A binder for this site on a DUF2249 domain-containing protein had to reconcile two kinds of chemistry. A proline-containing loop and the neighbouring helices offered a largely nonpolar surface, but among the hydrocarbon lay backbone polar groups and charged side chains, which are costly to bury without a partner. A series of nanobody mutants sampled this problem, each compared with the baseline, the best design up to that point. Every structure and every effect described here came from computation rather than measurement.

The target sequence: MTPISLHVNDATVPFVTYTHDGIEYIEFDTSMCVPPEPMVNAMLALELLDAPHKKVVMMNHRSPVGLLAKIDGFYDIEVIELEGAKLKLIFSYKEGMSDNVDLSQKHCAG

The starting nanobody: EVQLLESGGGEVQPGGSLRLSCAASGFSLTDAVMSWYRQAPGKQREWVSTIDFDGVTFYAESVKGRFTISRDNAKNTLYLQMSSLRAEDTAVYYCAAFKFNLRILKMTPYWGQGTLVTVKP

Structure prediction before any mutation:
Amino acid sequence: MTPISLHVNDATVPFVTYTHDGIEYIEFDTSMCVPPEPMVNAMLALELLDAPHKKVVMMNHRSPVGLLAKIDGFYDIEVIELEGAKLKLIFSYKEGMSDNVDLSQKHCAG
Amino acid sequence: EVQLLESGGGEVQPGGSLRLSCAASGFSLTDAVMSWYRQAPGKQREWVSTIDFDGVTFYAESVKGRFTISRDNAKNTLYLQMSSLRAEDTAVYYCAAFKFNLRILKMTPYWGQGTLVTVKP
């Protein structure tokens, strides 16, 4: 499927969306960015990852280890090495977590 | 509560050096991506340097080789060592902390008040 532009409020890089085999992909590339931009854009994308038929694809120049450590309990994460030391990270909705843990933390923990 | 307090700004001759400090309270620096930004009169705020969770450092091309970002975790203080200063470095320098907020799963920015660096013509 041909990717189309996706508007994401507060994003600092372009986002695209496409569908392949019934999966809705949300994709962005922060490989030319420095922290905090990769993490900021990743969290914006992950707010949209709210159903099993969606995945987020992130390209970056290195693993965002600090971010992954904080969110690995909420998503299934696959890391694929690409040419030129670039990485492709694929985030999948973690089945069974949506009822108890939400990206938005819909309750106020005060 | 999160607070950032910059200091160390002032007037300096071209080629001179200054060390900026940013004292943080309300969080540990190791829980945030820490950055320096600057804003010259009449210009947009621009990124200068970043130190990430793991201590990896990044620099804008315009300051590479002249500026060094570092942190002292025991003092919870971020530094920017500036050397070989030029007139184009004149700006208000801002400390920024980007904290991951697990309650809302967002990176939340916090900013200091800024400290003025003036490099004489």

Residues were numbered sequentially along each chain, not by an antibody scheme. At the start, the nanobody's Val33, Trp47 and much of CDR2 gathered around the target's Val34–Pro36 loop, while CDR3 lay mainly against the helices.

The first mutation was Phe58 to Arg, in CDR2, where the ring had touched the target's Val34, Pro35 and Arg62. Predicted affinity decreased. No reliable binding pose emerged, so repulsion from the target's Arg62 was only a plausible explanation.

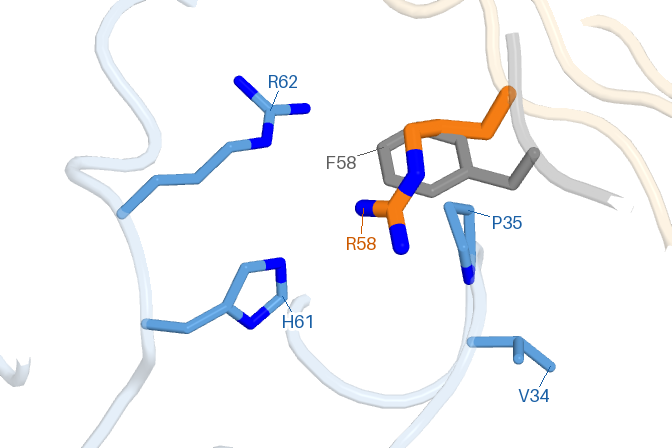
Phe58 to Arg beside target Val34, Pro35, His61 and Arg62, with the old side chain gray, the new one orange and target residues blue. The close-ups each come from a single predicted structure, whose polar contacts are dashed; some don't hold up in repeat predictions, and the text doesn't count them.

Asp52 to Glu lengthened a CDR2 acid that rested on the target's Pro35. The mutation was predicted to be tolerated, without benefit, and was not kept. The glutamate reached target Met39 instead, apparently an even trade in this setting.

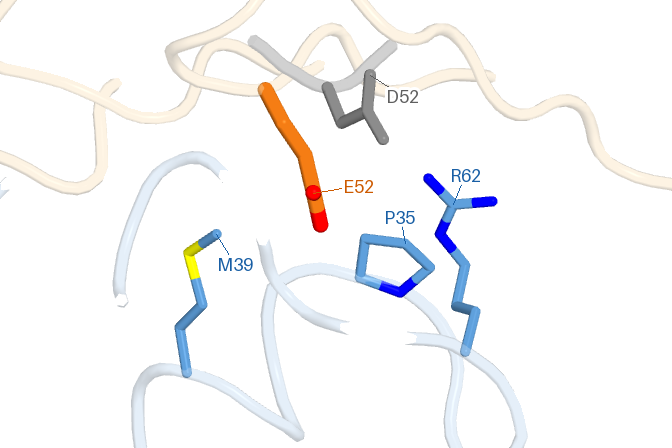
Asp52 to Glu, with target Pro35, Met39 and Arg62.

In CDR3, Arg103 to Gln removed a charge that only grazed the target's Gly110. Predicted affinity was essentially unchanged, and the baseline stood. Glutamine found no lasting partner, suggesting that this side chain mattered little.

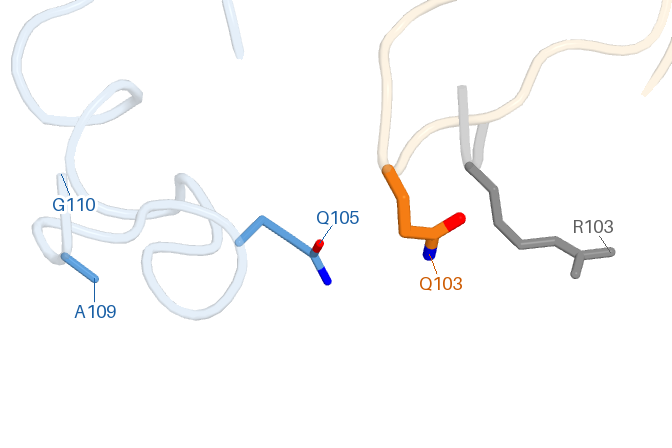
Arg103 to Gln, with target Gln105, Ala109 and Gly110.

Leu105 to Glu replaced a CDR3 side chain lying against target Met43. The modelled interaction got weaker. The complex could not be placed with confidence, but a carboxylate probably suited this nonpolar patch poorly.

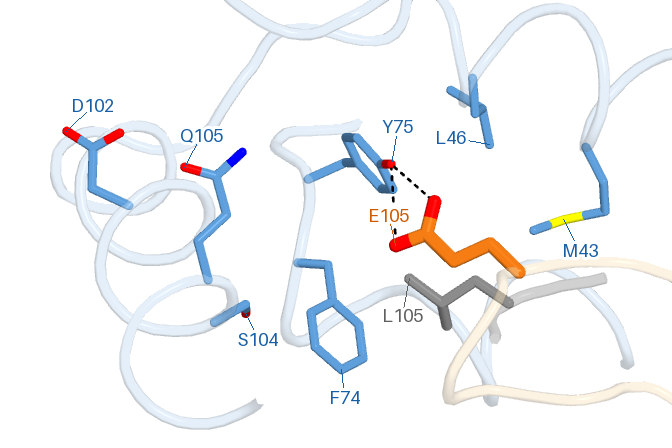
Leu105 to Glu amid target residues including Met43, Leu46, Phe74 and Tyr75.

Phe100 to Leu trimmed a CDR3 residue set among the target's helical Met43, Leu67, Lys70 and Ile71. The modelled interface improved, and this mutant became the baseline. Leucine kept all those partners but Ile71. Elsewhere, the nanobody's Phe53 reached target Leu67, and the backbones of its Thr30 and Arg103 formed hydrogen bonds with target Lys70 and Asp102, respectively. The smaller side chain may have let the surrounding loops settle closer.

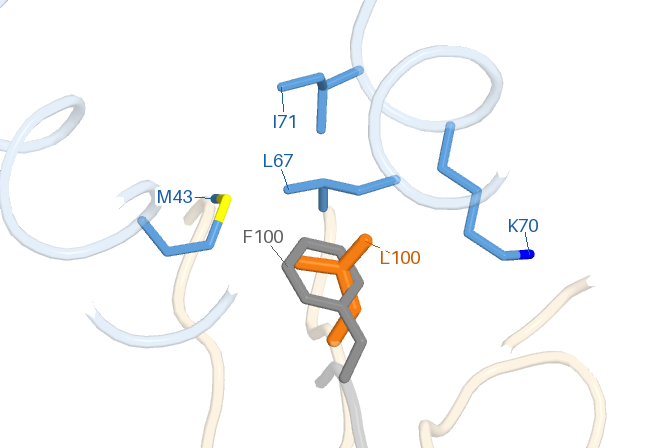
Phe100 to Leu, with target Met43, Leu67, Lys70 and Ile71.

Phe53 to Leu made the same exchange in CDR2, where the ring spanned target Met39, Gly66, Leu67 and Lys70. Here it was predicted to be damaging. Leucine held only the first two, and the nanobody shifted, gaining some contacts but losing hydrogen bonds to target Lys70 and Pro35. The breadth of the ring seemed necessary to bridge these helices.

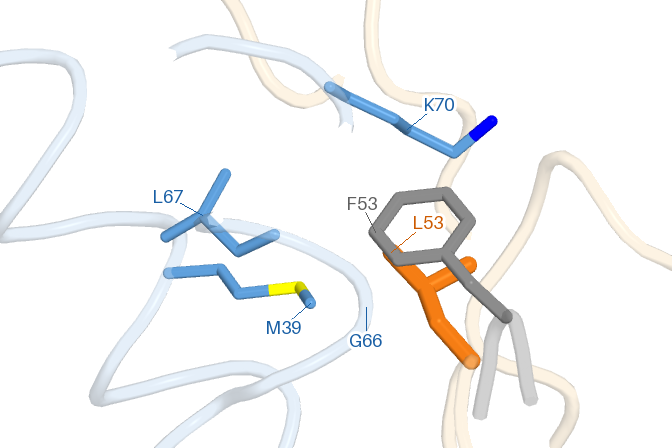
Phe53 to Leu, with target Met39, Gly66, Leu67 and Lys70.

Leu102 to Phe enlarged a CDR3 residue that leaned on target Lys70. The modelled interface deteriorated. Although the ring added target Phe74, the nanobody's Val33, Phe53 and Leu100 each lost a contact, as if the bulk had disturbed the fit elsewhere.

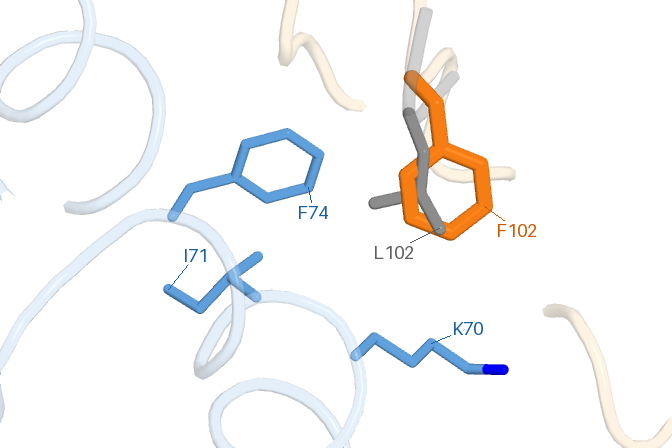
Leu102 to Phe, with target Lys70, Ile71 and Phe74.

Thr50 to Val took the hydroxyl from a CDR2 residue that touched target Pro35 and hydrogen-bonded to its backbone. Predicted affinity held about level, and threonine stayed. Valine still touched the proline, but the pose moved, and both its own position and nanobody Trp47 lost their hydrogen bonds there. New packing by the nanobody's Val33 and Asp52 may have compensated.

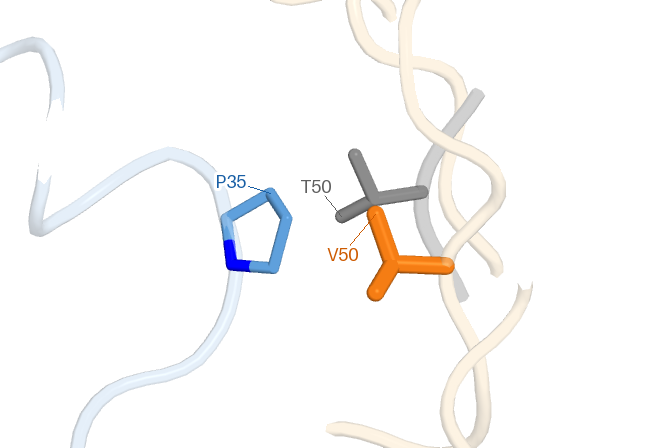
Thr50 to Val, with target Pro35.

Asp52 to Glu then recurred on the Leu100 baseline, in which the aspartate formed a salt bridge with target Arg62. Predicted affinity increased, and the mutation was carried forward. Glutamate preserved the bridge while reaching target Met39, although nanobody Asp54 lost a hydrogen bond to target Gly66. The extra methylene probably let one residue serve both partners, a benefit that had not appeared alongside the nanobody's original Phe100.

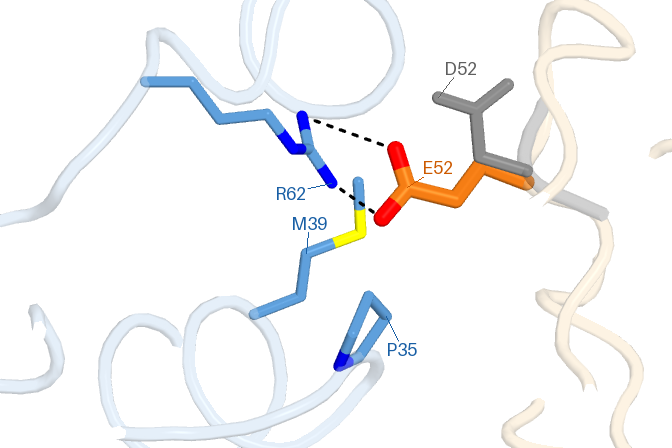
Asp52 to Glu, with target Pro35, Met39 and Arg62.

Thr30 to Ser altered a CDR1 residue whose backbone hydrogen-bonded to target Lys70. The modelled interaction was about as strong as before, so the baseline remained. The bond persisted, as might be expected of one that did not involve the side chain.

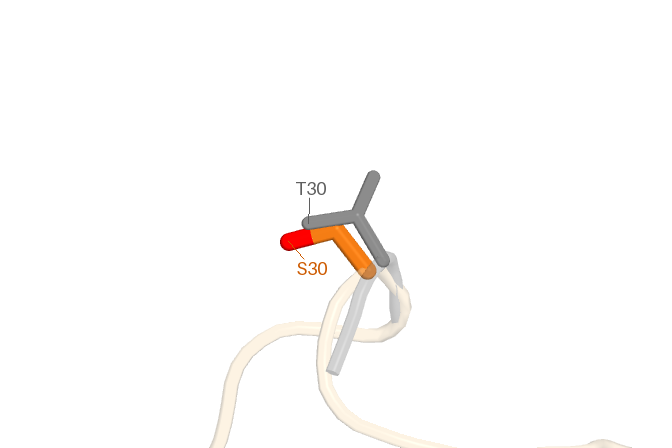
Thr30 to Ser, with no target residue near enough to be drawn.

Leu102 to Ile moved the branch point of the side chain resting on target Lys70. A decrease in predicted affinity followed. Isoleucine merely brushed target Lys70 and Phe74, suggesting that equal size could not make up for a different shape.

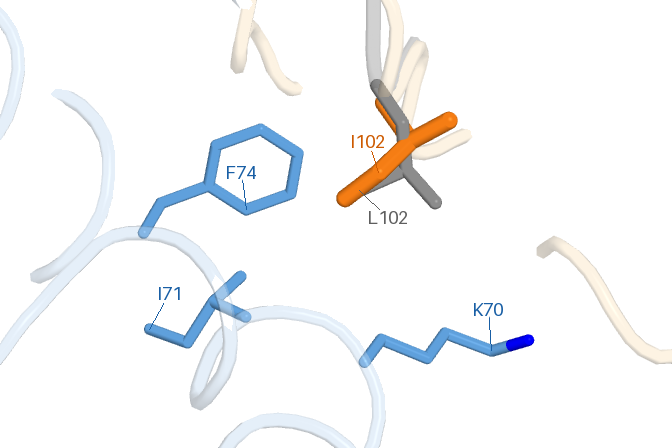
Leu102 to Ile, with target Lys70, Ile71 and Phe74.

Leu102 to Tyr put a phenol at that same contact with target Lys70. The modelled interaction got much weaker. Tyrosine both touched the lysine and hydrogen-bonded to it, so the contacts did not explain the loss.

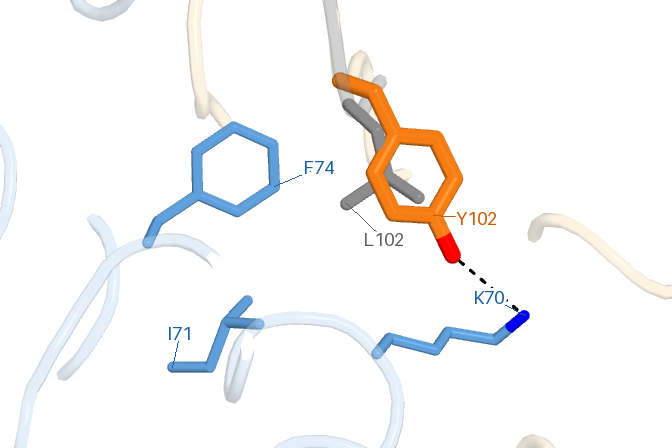
Leu102 to Tyr, with target Lys70, Ile71 and Phe74.

Phe58 to Ser removed the ring that now lay against target Pro35 and Arg62. This was predicted to be advantageous, and serine entered the baseline. It scarcely reached the proline, and nanobody Trp47 lost its packing there, but the nanobody's Glu52 and Asp54 gained contacts with target Pro35 and Gly66, respectively. A small residue perhaps gave the rest of CDR2 room to approach.

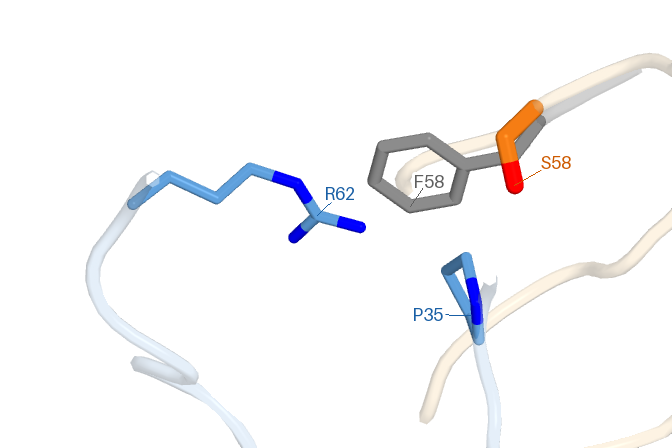
Phe58 to Ser, with target Pro35 and Arg62.

Thr50 to Leu placed a larger, nonpolar group where threonine had touched and hydrogen-bonded to target Pro35. Predicted affinity decreased sharply. Leucine still met the proline, but the hydrogen bonds from nanobody positions 47 and 50 disappeared, and the nanobody's Val33 and Glu52 lost packing on the target loop. Since valine had given up the same bonds harmlessly on an earlier baseline, bulk was the likelier cause.

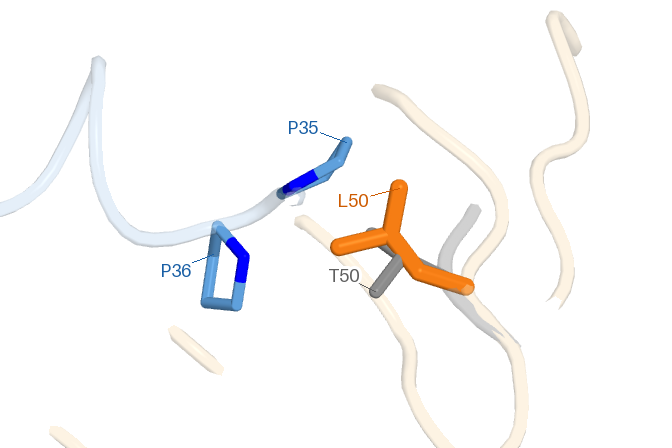
Thr50 to Leu, with target Pro35 and Pro36.

Phe98 to Leu changed a CDR3 residue covering target Pro36 and Val40. The modelled interface deteriorated markedly. Leucine hardly reached either one, while nanobody Met107 lost target Val40 and nanobody Thr50 lost its hydrogen bond. The ring appeared both to fill this space and to support its neighbours.

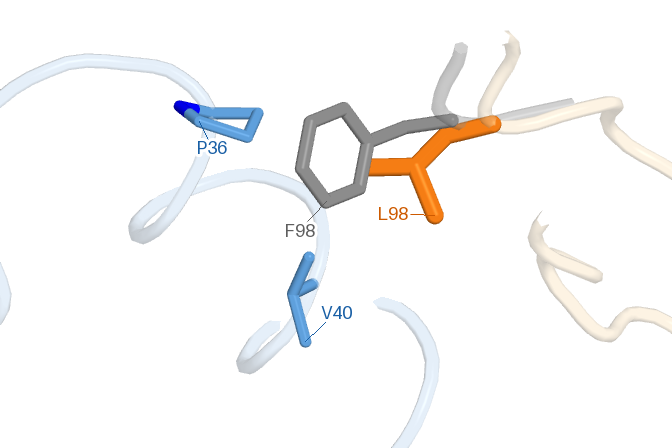
Phe98 to Leu, with target Pro36 and Val40.

Glu52 to Ser shortened the side chain that lay along target Pro35 and Met39 and paired with target Arg62. The mutation was predicted to be severely damaging. No dependable pose was obtained, but serine presumably lacked both the charge of the two acids and the reach of glutamate.

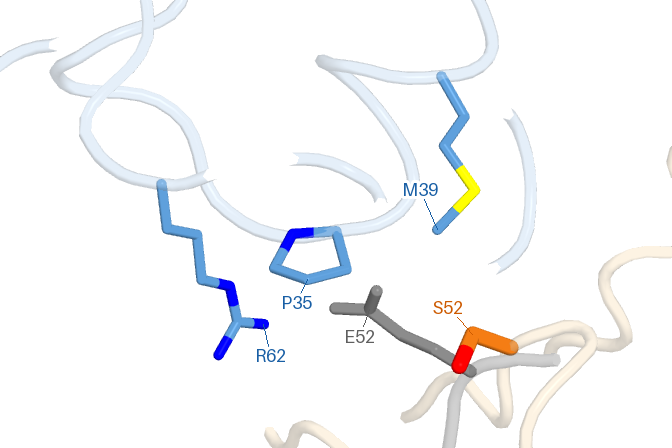
Glu52 to Ser, with target Pro35, Met39 and Arg62.

Ser58 to Leu added hydrocarbon where serine had only skimmed target Pro35. The modelled interaction became far weaker. Leucine contacted target Pro35 and Arg62, but the nanobody's Trp47 and Thr50 both lost their hydrogen bonds to the proline's backbone. Crowding was a reasonable inference, given that serine had also surpassed phenylalanine, and arginine had fallen below it.

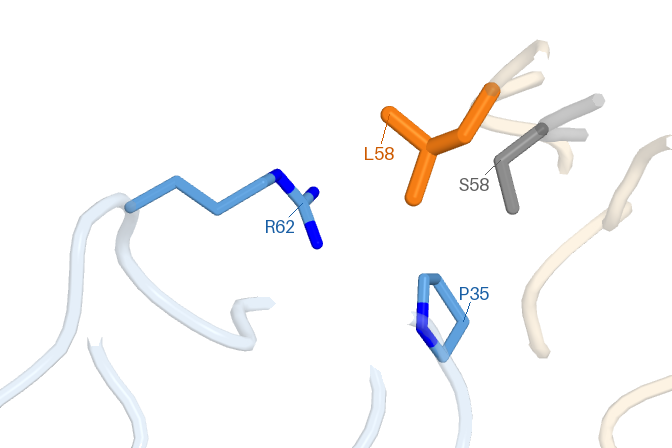
Ser58 to Leu, with target Pro35 and Arg62.

The best design thus combined Phe100 to Leu, Asp52 to Glu and Phe58 to Ser. Its predicted affinity was far above that of the start, and its interface was modelled with confidence.

Its sequence: EVQLLESGGGEVQPGGSLRLSCAASGFSLTDAVMSWYRQAPGKQREWVSTIEFDGVTSYAESVKGRFTISRDNAKNTLYLQMSSLRAEDTAVYYCAAFKLNLRILKMTPYWGQGTLVTVKP

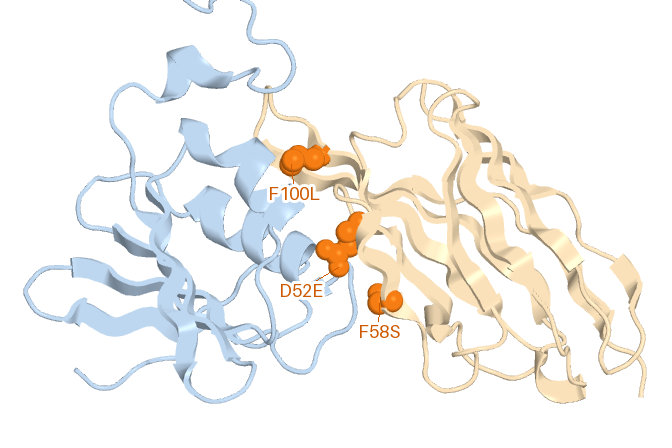
The whole final complex, with the target pale blue, the nanobody pale orange and the side chains that differ from the start as orange spheres.

The predictions favored a binder whose side chains were sized to each part of the site. Aromatic rings served best at nanobody position 53, across the target's helices, and at 98, over target Pro36 and Val40. Leucine was preferred at nanobody positions 100, 102 and 105, along the surface formed by target Met43, Lys70, Phe74 and Tyr75. Around target Pro35, the favored binder had a compact residue at 50, a small one at 58, and a glutamate at 52 that could touch target Met39 while pairing with target Arg62. The side chains at nanobody positions 30 and 103 seemed less important. The predictions argued against bulk at 50 and 58, a positive charge at 58, an acid at 105, and aromatic or β-branched residues at 102, even where the replacement added a contact of its own.